The target was a four helix bundle protein from Bacteroidota.

Target sequence: MFLQLAHTKLNAYQETRKFTLECYKVTRLLPADERFAMVQQLRRAALSAHLNLAEGASRKSIAERKRYFEISRGSVIEVDTAVGIAFELKYLKMEDLESIGELIVNTFKLLTGLINQSNNTDN

Starting minibinder sequence: SREERLEHLTSMYRYWVLRLILFLEAVANDIADGESGDQAADSEEIYRALVSTIESLARQIAAVEASQ

Backbone model:
Amino acid sequence: MFLQLAHTKLNAYQETRKFTLECYKVTRLLPADERFAMVQQLRRAALSAHLNLAEGASRKSIAERKRYFEISRGSVIEVDTAVGIAFELKYLKMEDLESIGELIVNTFKLLTGLINQSNNTDN
Amino acid sequence: SREERLEHLTSMYRYWVLRLILFLEAVANDIADGESGDQAADSEEIYRALVSTIESLARQIAAVEASQ
């Protein structure tokens, strides 16, 4: 990374980075017919999760940080939903799900924790 | 067919069991790291929803198996 900021060392920043990279890897398992459909949507959502975490972590305003973290978590939910559909369509096997499944759950929980910290200060 | 329906239900059952396992591993890691508070209520709700889905699939599988 060219910028070495405090947030680039955060556990949540590293987790969303791993999550995004694993999502891109999973999309390579999808059939060519999905290139401009599910592949595009998954990659957009995965990158959005990481970029919005980084943006929120750079903001000073508590309300702005929470908003960006909520957008990031929403993108994780989009990926979770799409991966479930890909499994139901038989694009993915059970062995393809373990790594991405771990990253989805861990990233969701880390983002939820960041959002809850913001809620405690909004009162 | 009955066979195709049973195969689909079994596949979805295994998928939801994997989701539960991964969730419980994440919760166990949170406890080991000393996290608590607001996450406990959210975790219980997610756990109950996962279990409810798995139980529903188990009942559907049993119903298909009994329909011979």
């Amino acid at each position: 990374m060219f910028l070495q900021l405090a947030h680039t060392k955060l556990n949540a920043y590293q987790e969303t980075r791993k999550f995004t990279l694993e999502c891109y890897k999973v999309t390579r398992l999808l059939p060519a017919d999905e290139r401009f459909a599910m592949v595009q949507q998954l990659r957009r959502a995965a990158l959005s999760a990481h970029l919005n975490l980084a943006e929120g972590a750079s903001r000073k305003s508590i309300a702005e940080r929470k908003r960006y973290f909520e957008i990031s978590r929403g993108s994780v939910i989009e990926v979770d939903t799409a991966v479930g559909i890909a499994f139901e369509l038989k694009y993915l096997k059970m062995e393809d799900l373990e790594s991405i499944g771990e990253l989805i759950v861990n990233t969701f929980k880390l983002l939820t924790g960041l959002i809850n910290q913001s809620n405690n200060t909004d009162n | 067919s009955r066979e195709e329906r049973l195969e689909h239900l079994t596949s979805m059952y295994r998928y939801w069991v994997l989701r539960l396992i991964l969730f419980l591993e994440a919760v166990a890691n949170d406890i080991a790291d000393g996290e608590s508070g607001d996450q406990a209520a959210d975790s219980e709700e997610i756990y109950r929803a996962l279990v409810s889905t798995i139980e529903s699939l188990a009942r559907q599988i049993a119903a298909v198996e009994a329909s011979q």

All structures and binding effects described here were computed, and none has been checked by experiment.

With R19->I, the predicted affinity of the starting binder fell sharply. R19, on the binder's first helix, had formed a salt bridge with target D80. Isoleucine has neither the charge nor the reach to replace it, which probably explains why the variant could not be placed reliably on the target.

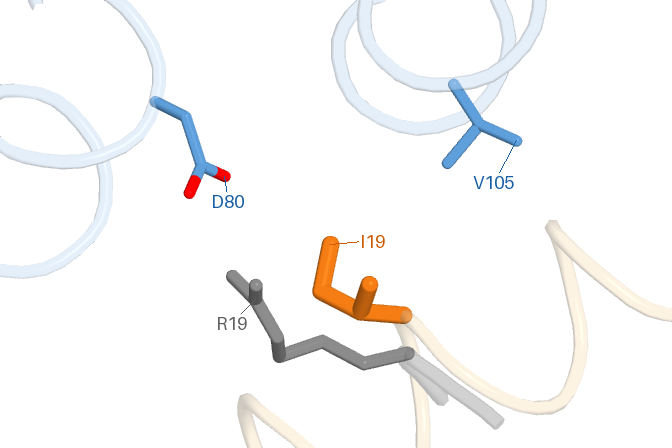
R19->I beside target D80 and V105, with the old side chain gray, the new one orange and target residues blue. Dashes in these pictures mark polar contacts in a single prediction; the text counts only contacts that most of the models share.

E25->M/A26->L amounted to a downgrade in modelled binding. On helix 1, E25 had sat near the like charge of target E102, and A26 had rested against target K109. Leucine may have crowded that lysine enough to outweigh any relief from repulsion, but the complex was too uncertain to show this, and the substitutions came together.

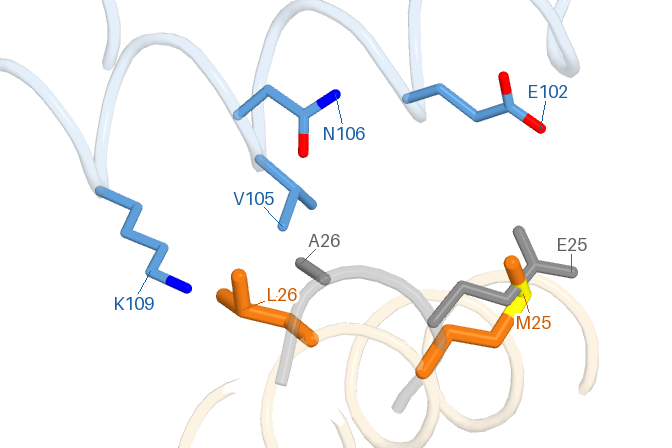
E25->M/A26->L with target E102, V105, N106 and K109.

In the R14->V variant, the binder's predicted hold was weaker. R14, on helix 1, had only grazed target M94, and the variant had no dependable placement, so the contacts explained little. Valine's poor helix propensity may have contributed.

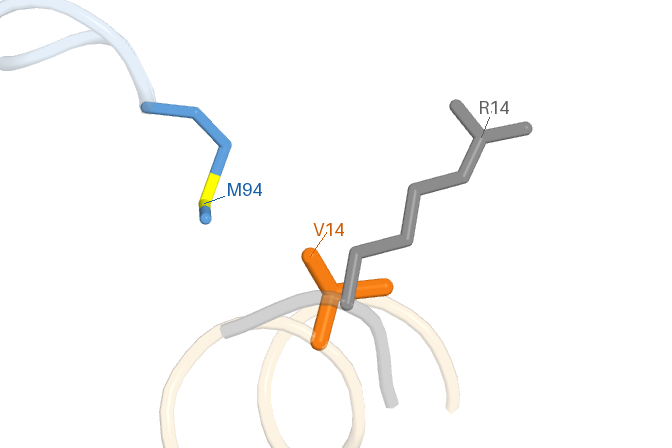
R14->V next to target M94.

In terms of expected binding, Y15->F made the binder inferior to the working design, still the starting sequence. Y15 had lain against target G84, F87 and L97 from helix 1. Phenylalanine kept the ring, yet the binding mode became uncertain. That suggested a role for the hydroxyl, although no hydrogen bond had been identified for it.

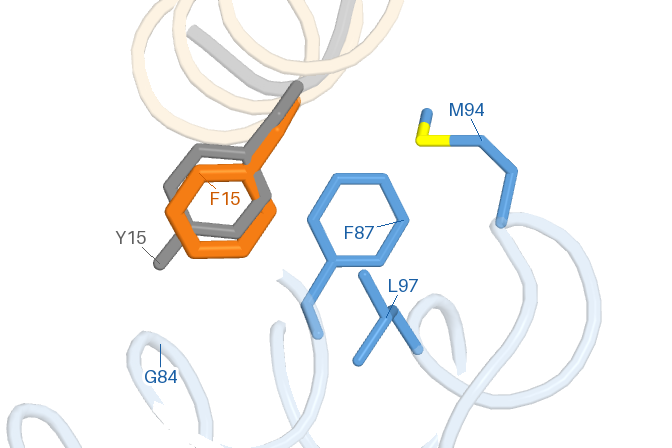
Y15->F among target G84, F87, M94 and L97.

When N29->R/D42->E was introduced, predicted binding improved. N29, late in helix 1, had lacked a consistent partner, whereas the longer arginine hydrogen-bonded to target N106. On helix 2, E42 brushed target T112 and N116 much as the aspartate had. The new hydrogen bond offered a plausible explanation, though neither substitution was isolated. Both were carried into the working design.

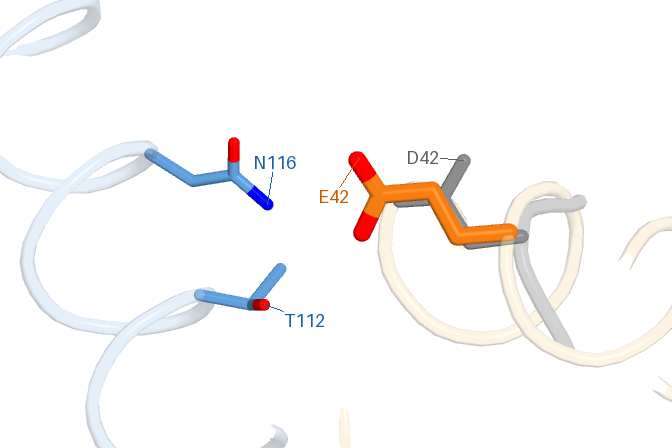
D42->E beside target T112 and N116.

Binding after H8->Y/E42->F was tentatively predicted to be unchanged. Near the start of helix 1, Y8 kept the histidine's packing against target E88 and added a hydrogen bond to it. Binder F42 settled against target F108 and T112, where glutamate had made only glancing contact with T112 and N116. Binder M12 lost its contact with target E88, however, so gains and losses may have cancelled. The pair was not kept.

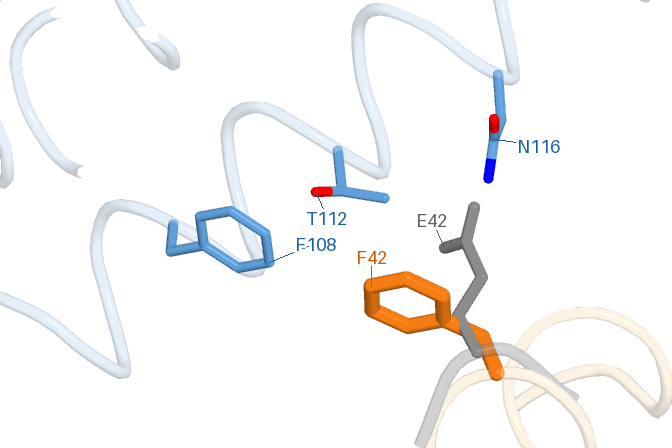
E42->F with target F108, T112 and N116.

With S11->T/M12->F, computed affinity dropped steeply, and no well-defined complex emerged. On helix 1, S11 had skimmed target F87, while M12 had nestled against F87 and E88. A rigid ring may fit poorly where flexible methionine can adapt, and branched threonine could also have strained the helix.

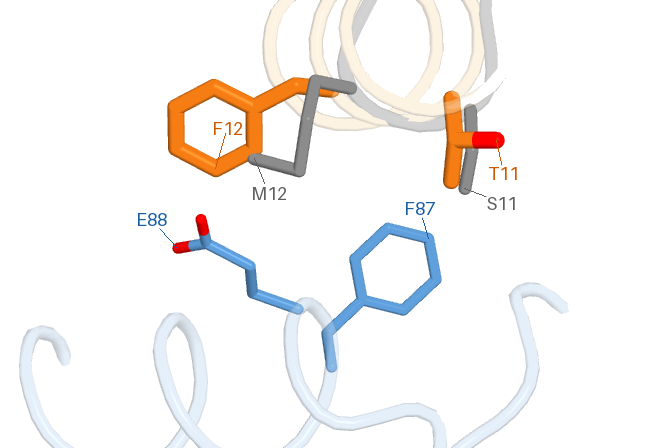
S11->T/M12->F opposite target F87 and E88.

I46->W was best regarded as neutral for predicted binding. The helix 2 isoleucine had just reached target F108, and tryptophan made fuller contact with it, while binder E42 gained a hydrogen bond to target N116. These additions did not explain the flat outcome, and the working design retained isoleucine.

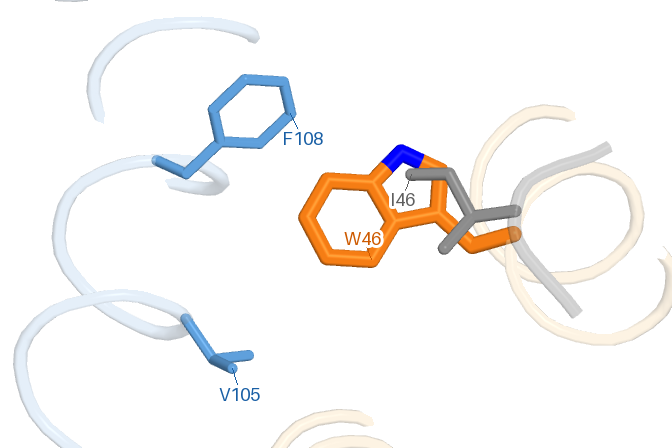
I46->W near target V105 and F108.

In the L22->G/F23->N variant, the modelled hold on the target was far weaker and the arrangement unresolved. Midway along helix 1, L22 had covered target G101, and F23 had lightly contacted target V105. A glycine leaves a hollow on a helix surface that an opposing leucine can fill. Emptying that hollow, losing the aromatic ring or loosening the binder's helix could each have hurt.

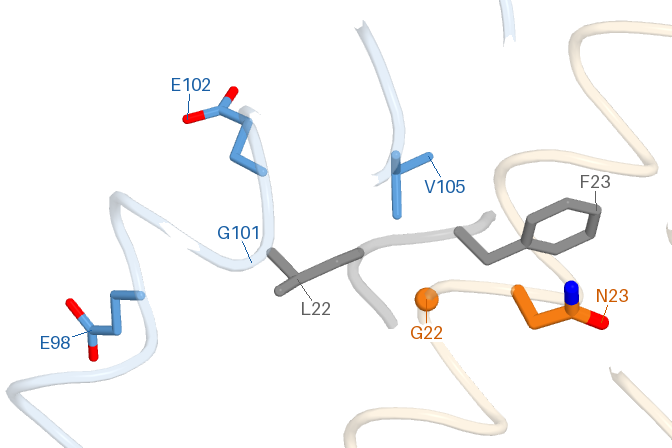
L22->G/F23->N with target E98, G101, E102 and V105.

For predicted binding, M12->A/R29->E left the binder far inferior to the working design, with no trustworthy geometry. The pair removed both the methionine lying against target F87 and E88 and the arginine bonded to target N106. Helix 1 presumably lost support at two separate places, and the new acid may also have repelled target E102.

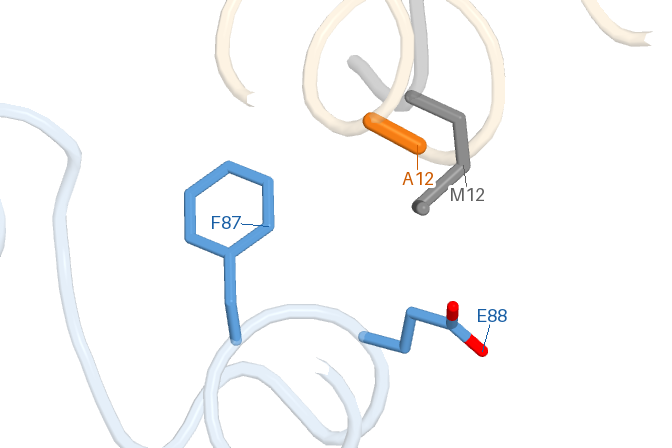
M12->A beside target F87 and E88.

When E25->R was introduced, predicted binding improved greatly. The helix 1 glutamate had been close to target E102, acid beside acid, and the arginine instead formed a salt bridge with target E98. Binder L22 also came against E98, and binder E42 hydrogen-bonded to target N116, while binder R14 lost its packing against target M94. Exchanging repulsion for attraction at this acidic patch was the likely cause. This became the working design.

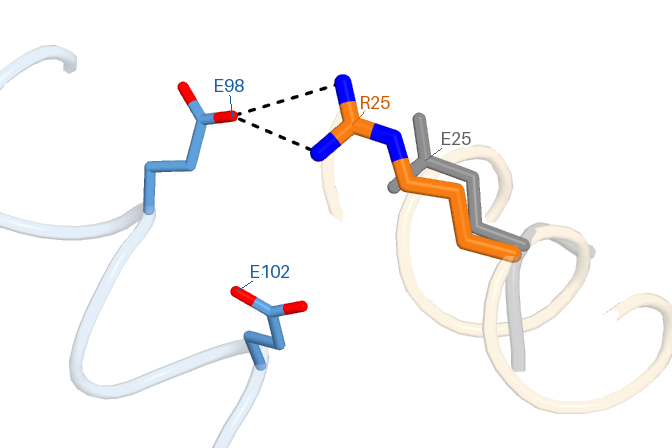
E25->R with target E98 and E102.

Binding after Y15->W was much reduced in the prediction. The tyrosine's seat against target G84, F87 and L97 gave way to an ill-defined complex. The indole may have been too bulky, but since phenylalanine had also fared worse, the site seemed to prefer tyrosine's particular combination of shape and polarity.

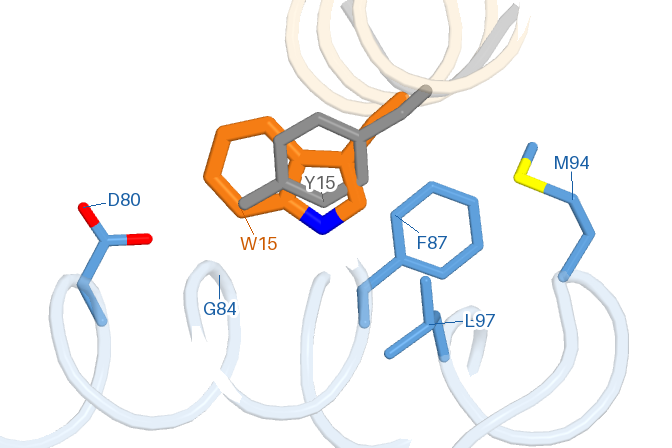
Y15->W among target D80, G84, F87, M94 and L97.

With D33->R/D38->N, predicted affinity rose. In the binder's loop, N38 preserved the aspartate's main-chain hydrogen bond to target N116 and added one to the backbone of target G113; an amide can donate where a carboxylate cannot. Position 33, at the end of helix 1, had no lasting contact before or after, though making the acidic binder less negative could have helped at a distance. The substitutions were not separated, and both joined the working design.

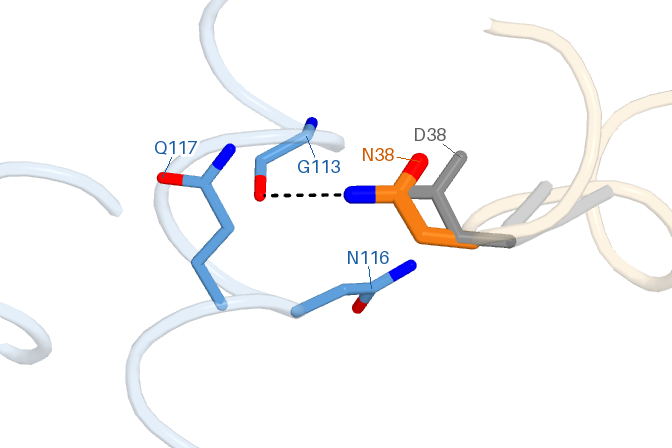
D38->N near target G113, N116 and Q117.

R29->K/Q39->R counted as a major downgrade in computed binding. By now binder R29 had a salt bridge with target E102 as well as its bond to N106, and lysine kept only the salt bridge. Loop residue Q39 had lain against target K109 and T112, hydrogen-bonding to both the backbone and side chain of K109, whereas arginine merely grazed target N116. The main-chain bond from binder N38 also disappeared, as did packing by binder E42 and I46, suggesting that the loop and the start of helix 2 had loosened together.

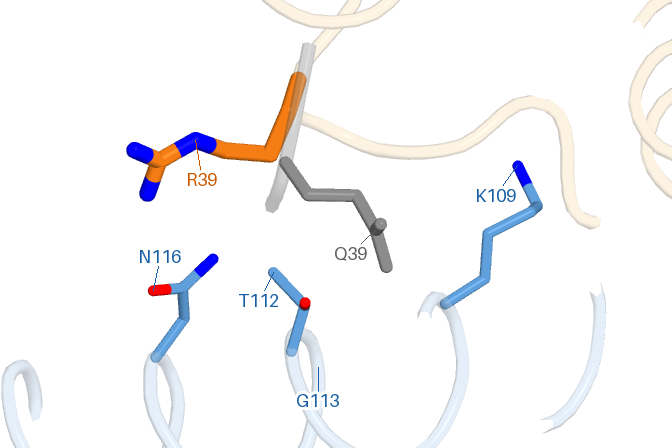
Q39->R with target K109, T112, G113 and N116.

In the R29->K/Q39->S variant, the predicted hold was again far weaker. Binder K29 retained target E102 without N106, and the short serine found no stable partner. Binder N38 lost its main-chain bond to target N116, binder E42 left target T112, and binder L22 moved from target E98 to E102. Since neither a longer nor a shorter residue reproduced its contacts, glutamine's reach and amide probably mattered, although both designs also carried K29.

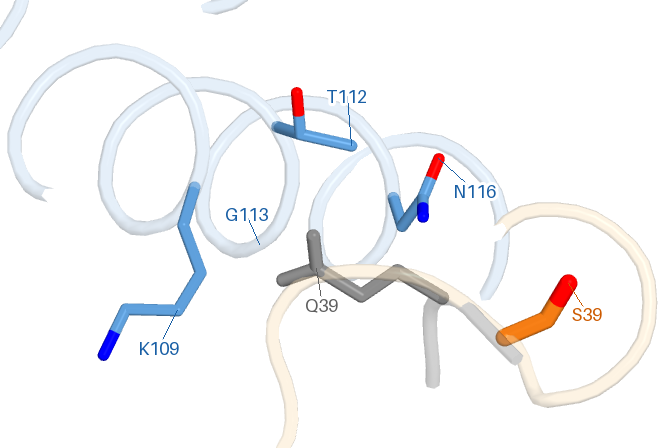
Q39->S with target K109, T112, G113 and N116.

As a partner for the target, R19->H/R29->K was predicted to be inferior to the working design. Histidine replaced the salt bridge to target D80 with marginal contacts to D80 and V105. The lysine again missed target N106, and binder L22 made the same shift toward target E102. This loss was smaller than in the other K29 designs, hinting that replacing Q39 had added to their larger declines.

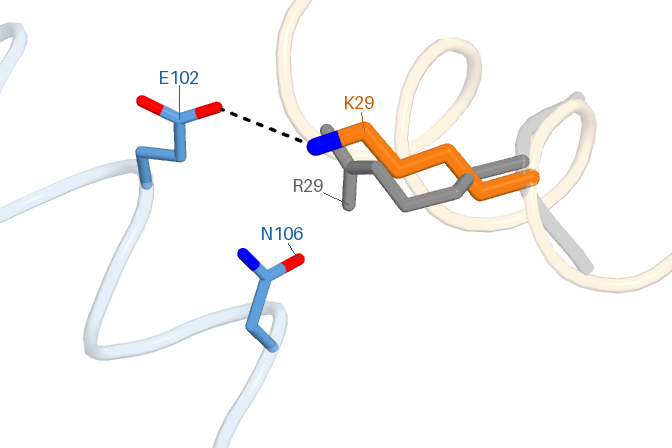
R29->K beside target E102 and N106.

When L22->H/V27->Y was introduced, modelled binding was greatly weakened. On helix 1, L22 had fitted against target E98 and G101, and V27 had just reached target K109. Neither replacement held a contact, and the binder shifted on the target, separating its A26 from K109 and its R29 from E102 and N106. As with the glycine design, this fitted a need for a hydrophobic side chain at position 22, though the bulky tyrosine could share the blame.

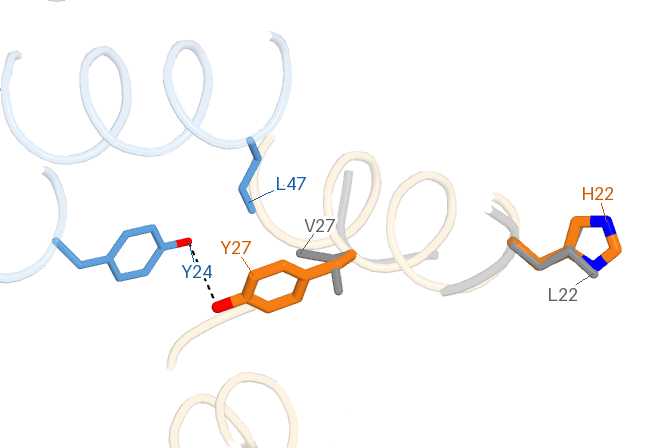
L22->H/V27->Y with target Y24 and L47, the previous binder superimposed on the new placement.

Binding after N38->A/E42->F was expected to be much lower. Alanine gave up the loop's hydrogen bonds to target G113 and N116. Phenylalanine kept contact with target T112 and reached F108, but lost the glutamate's bond to N116. Binder Q39 also lost its packing and its bond to the backbone of target K109. F42 had been tolerated in an earlier pair, so loop disruption seemed plausible, but that design had a different background.

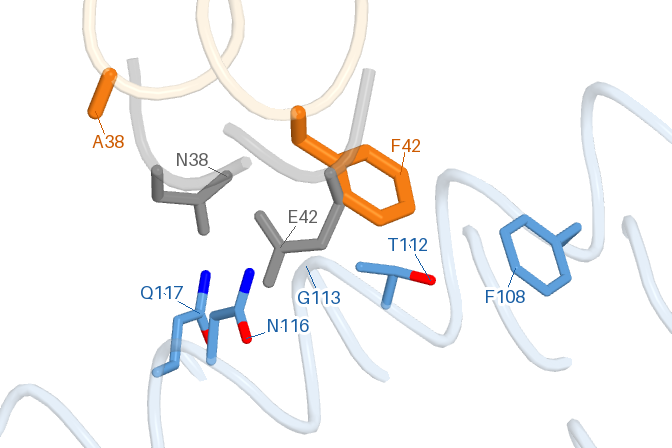
N38->A/E42->F with target F108, T112, G113, N116 and Q117.

With E42->Q, predicted affinity fell. The helix 2 glutamate had leaned on target T112 and hydrogen-bonded to N116, while glutamine only skirted target R73, T112 and N116. The two side chains are nearly the same size, so the carboxylate probably mattered, perhaps as the stronger hydrogen bond acceptor. Glutamate was retained.

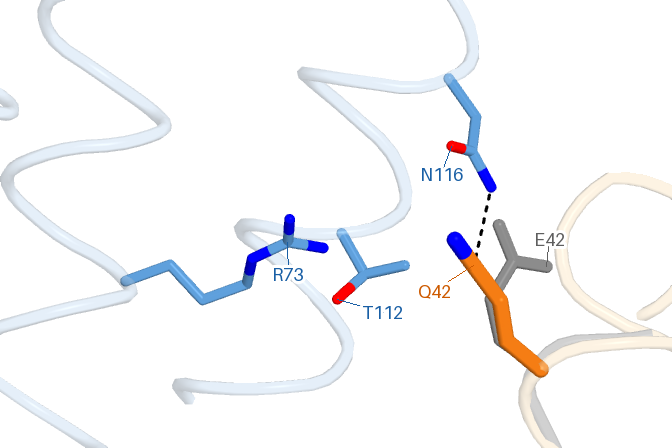
E42->Q near target R73, T112 and N116.

The best design overall carried E25->R/N29->R/D33->R/D38->N/D42->E. It was predicted to bind far better than the starting sequence, with a confidently modelled interface.

Final sequence: SREERLEHLTSMYRYWVLRLILFLRAVARDIARGESGNQAAESEEIYRALVSTIESLARQIAAVEASQ

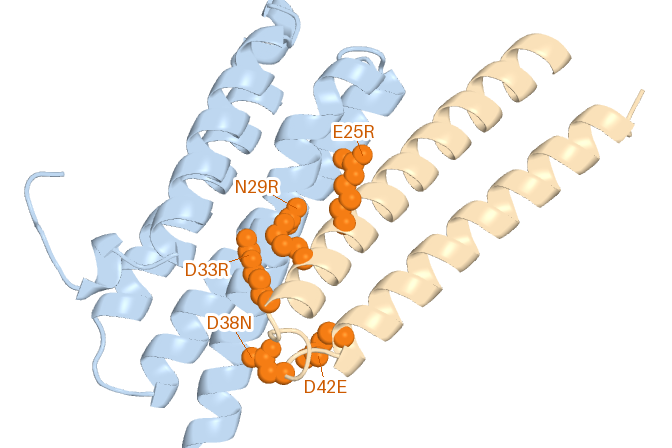
The whole final complex, with the target pale blue, the binder pale orange and side chains that differ from the start as orange spheres.

The predictions favored a first helix with closely fitted packing: H8 and M12 against target E88, M12 and Y15 against target F87, L18 against target M94 and L97, and Y15 and L22 over target G84 and G101, respectively. Alongside this strip they favored arginines facing the target's acids, with R19 at D80, R25 at E98, and R29 at E102 and neighboring N106. Charge reversal at position 25 gave the clearest gain from a single substitution.

Around target K109, the preferred binder offered small A26, acidic D30, and hydrogen bonds from Q39 and S43. Further along, N38 and E42 secured the target's T112, G113 and N116, while isoleucine at 46 sufficed against target F108. Extra aromatic bulk brought no net predicted benefit. The models argued against an acid facing target E102, against shortening R19, and against even conservative replacements such as Y15->F and E42->Q. With the caution due to paired substitutions, they also favored keeping hydrophobic M12 and L22 and the loop amides N38 and Q39.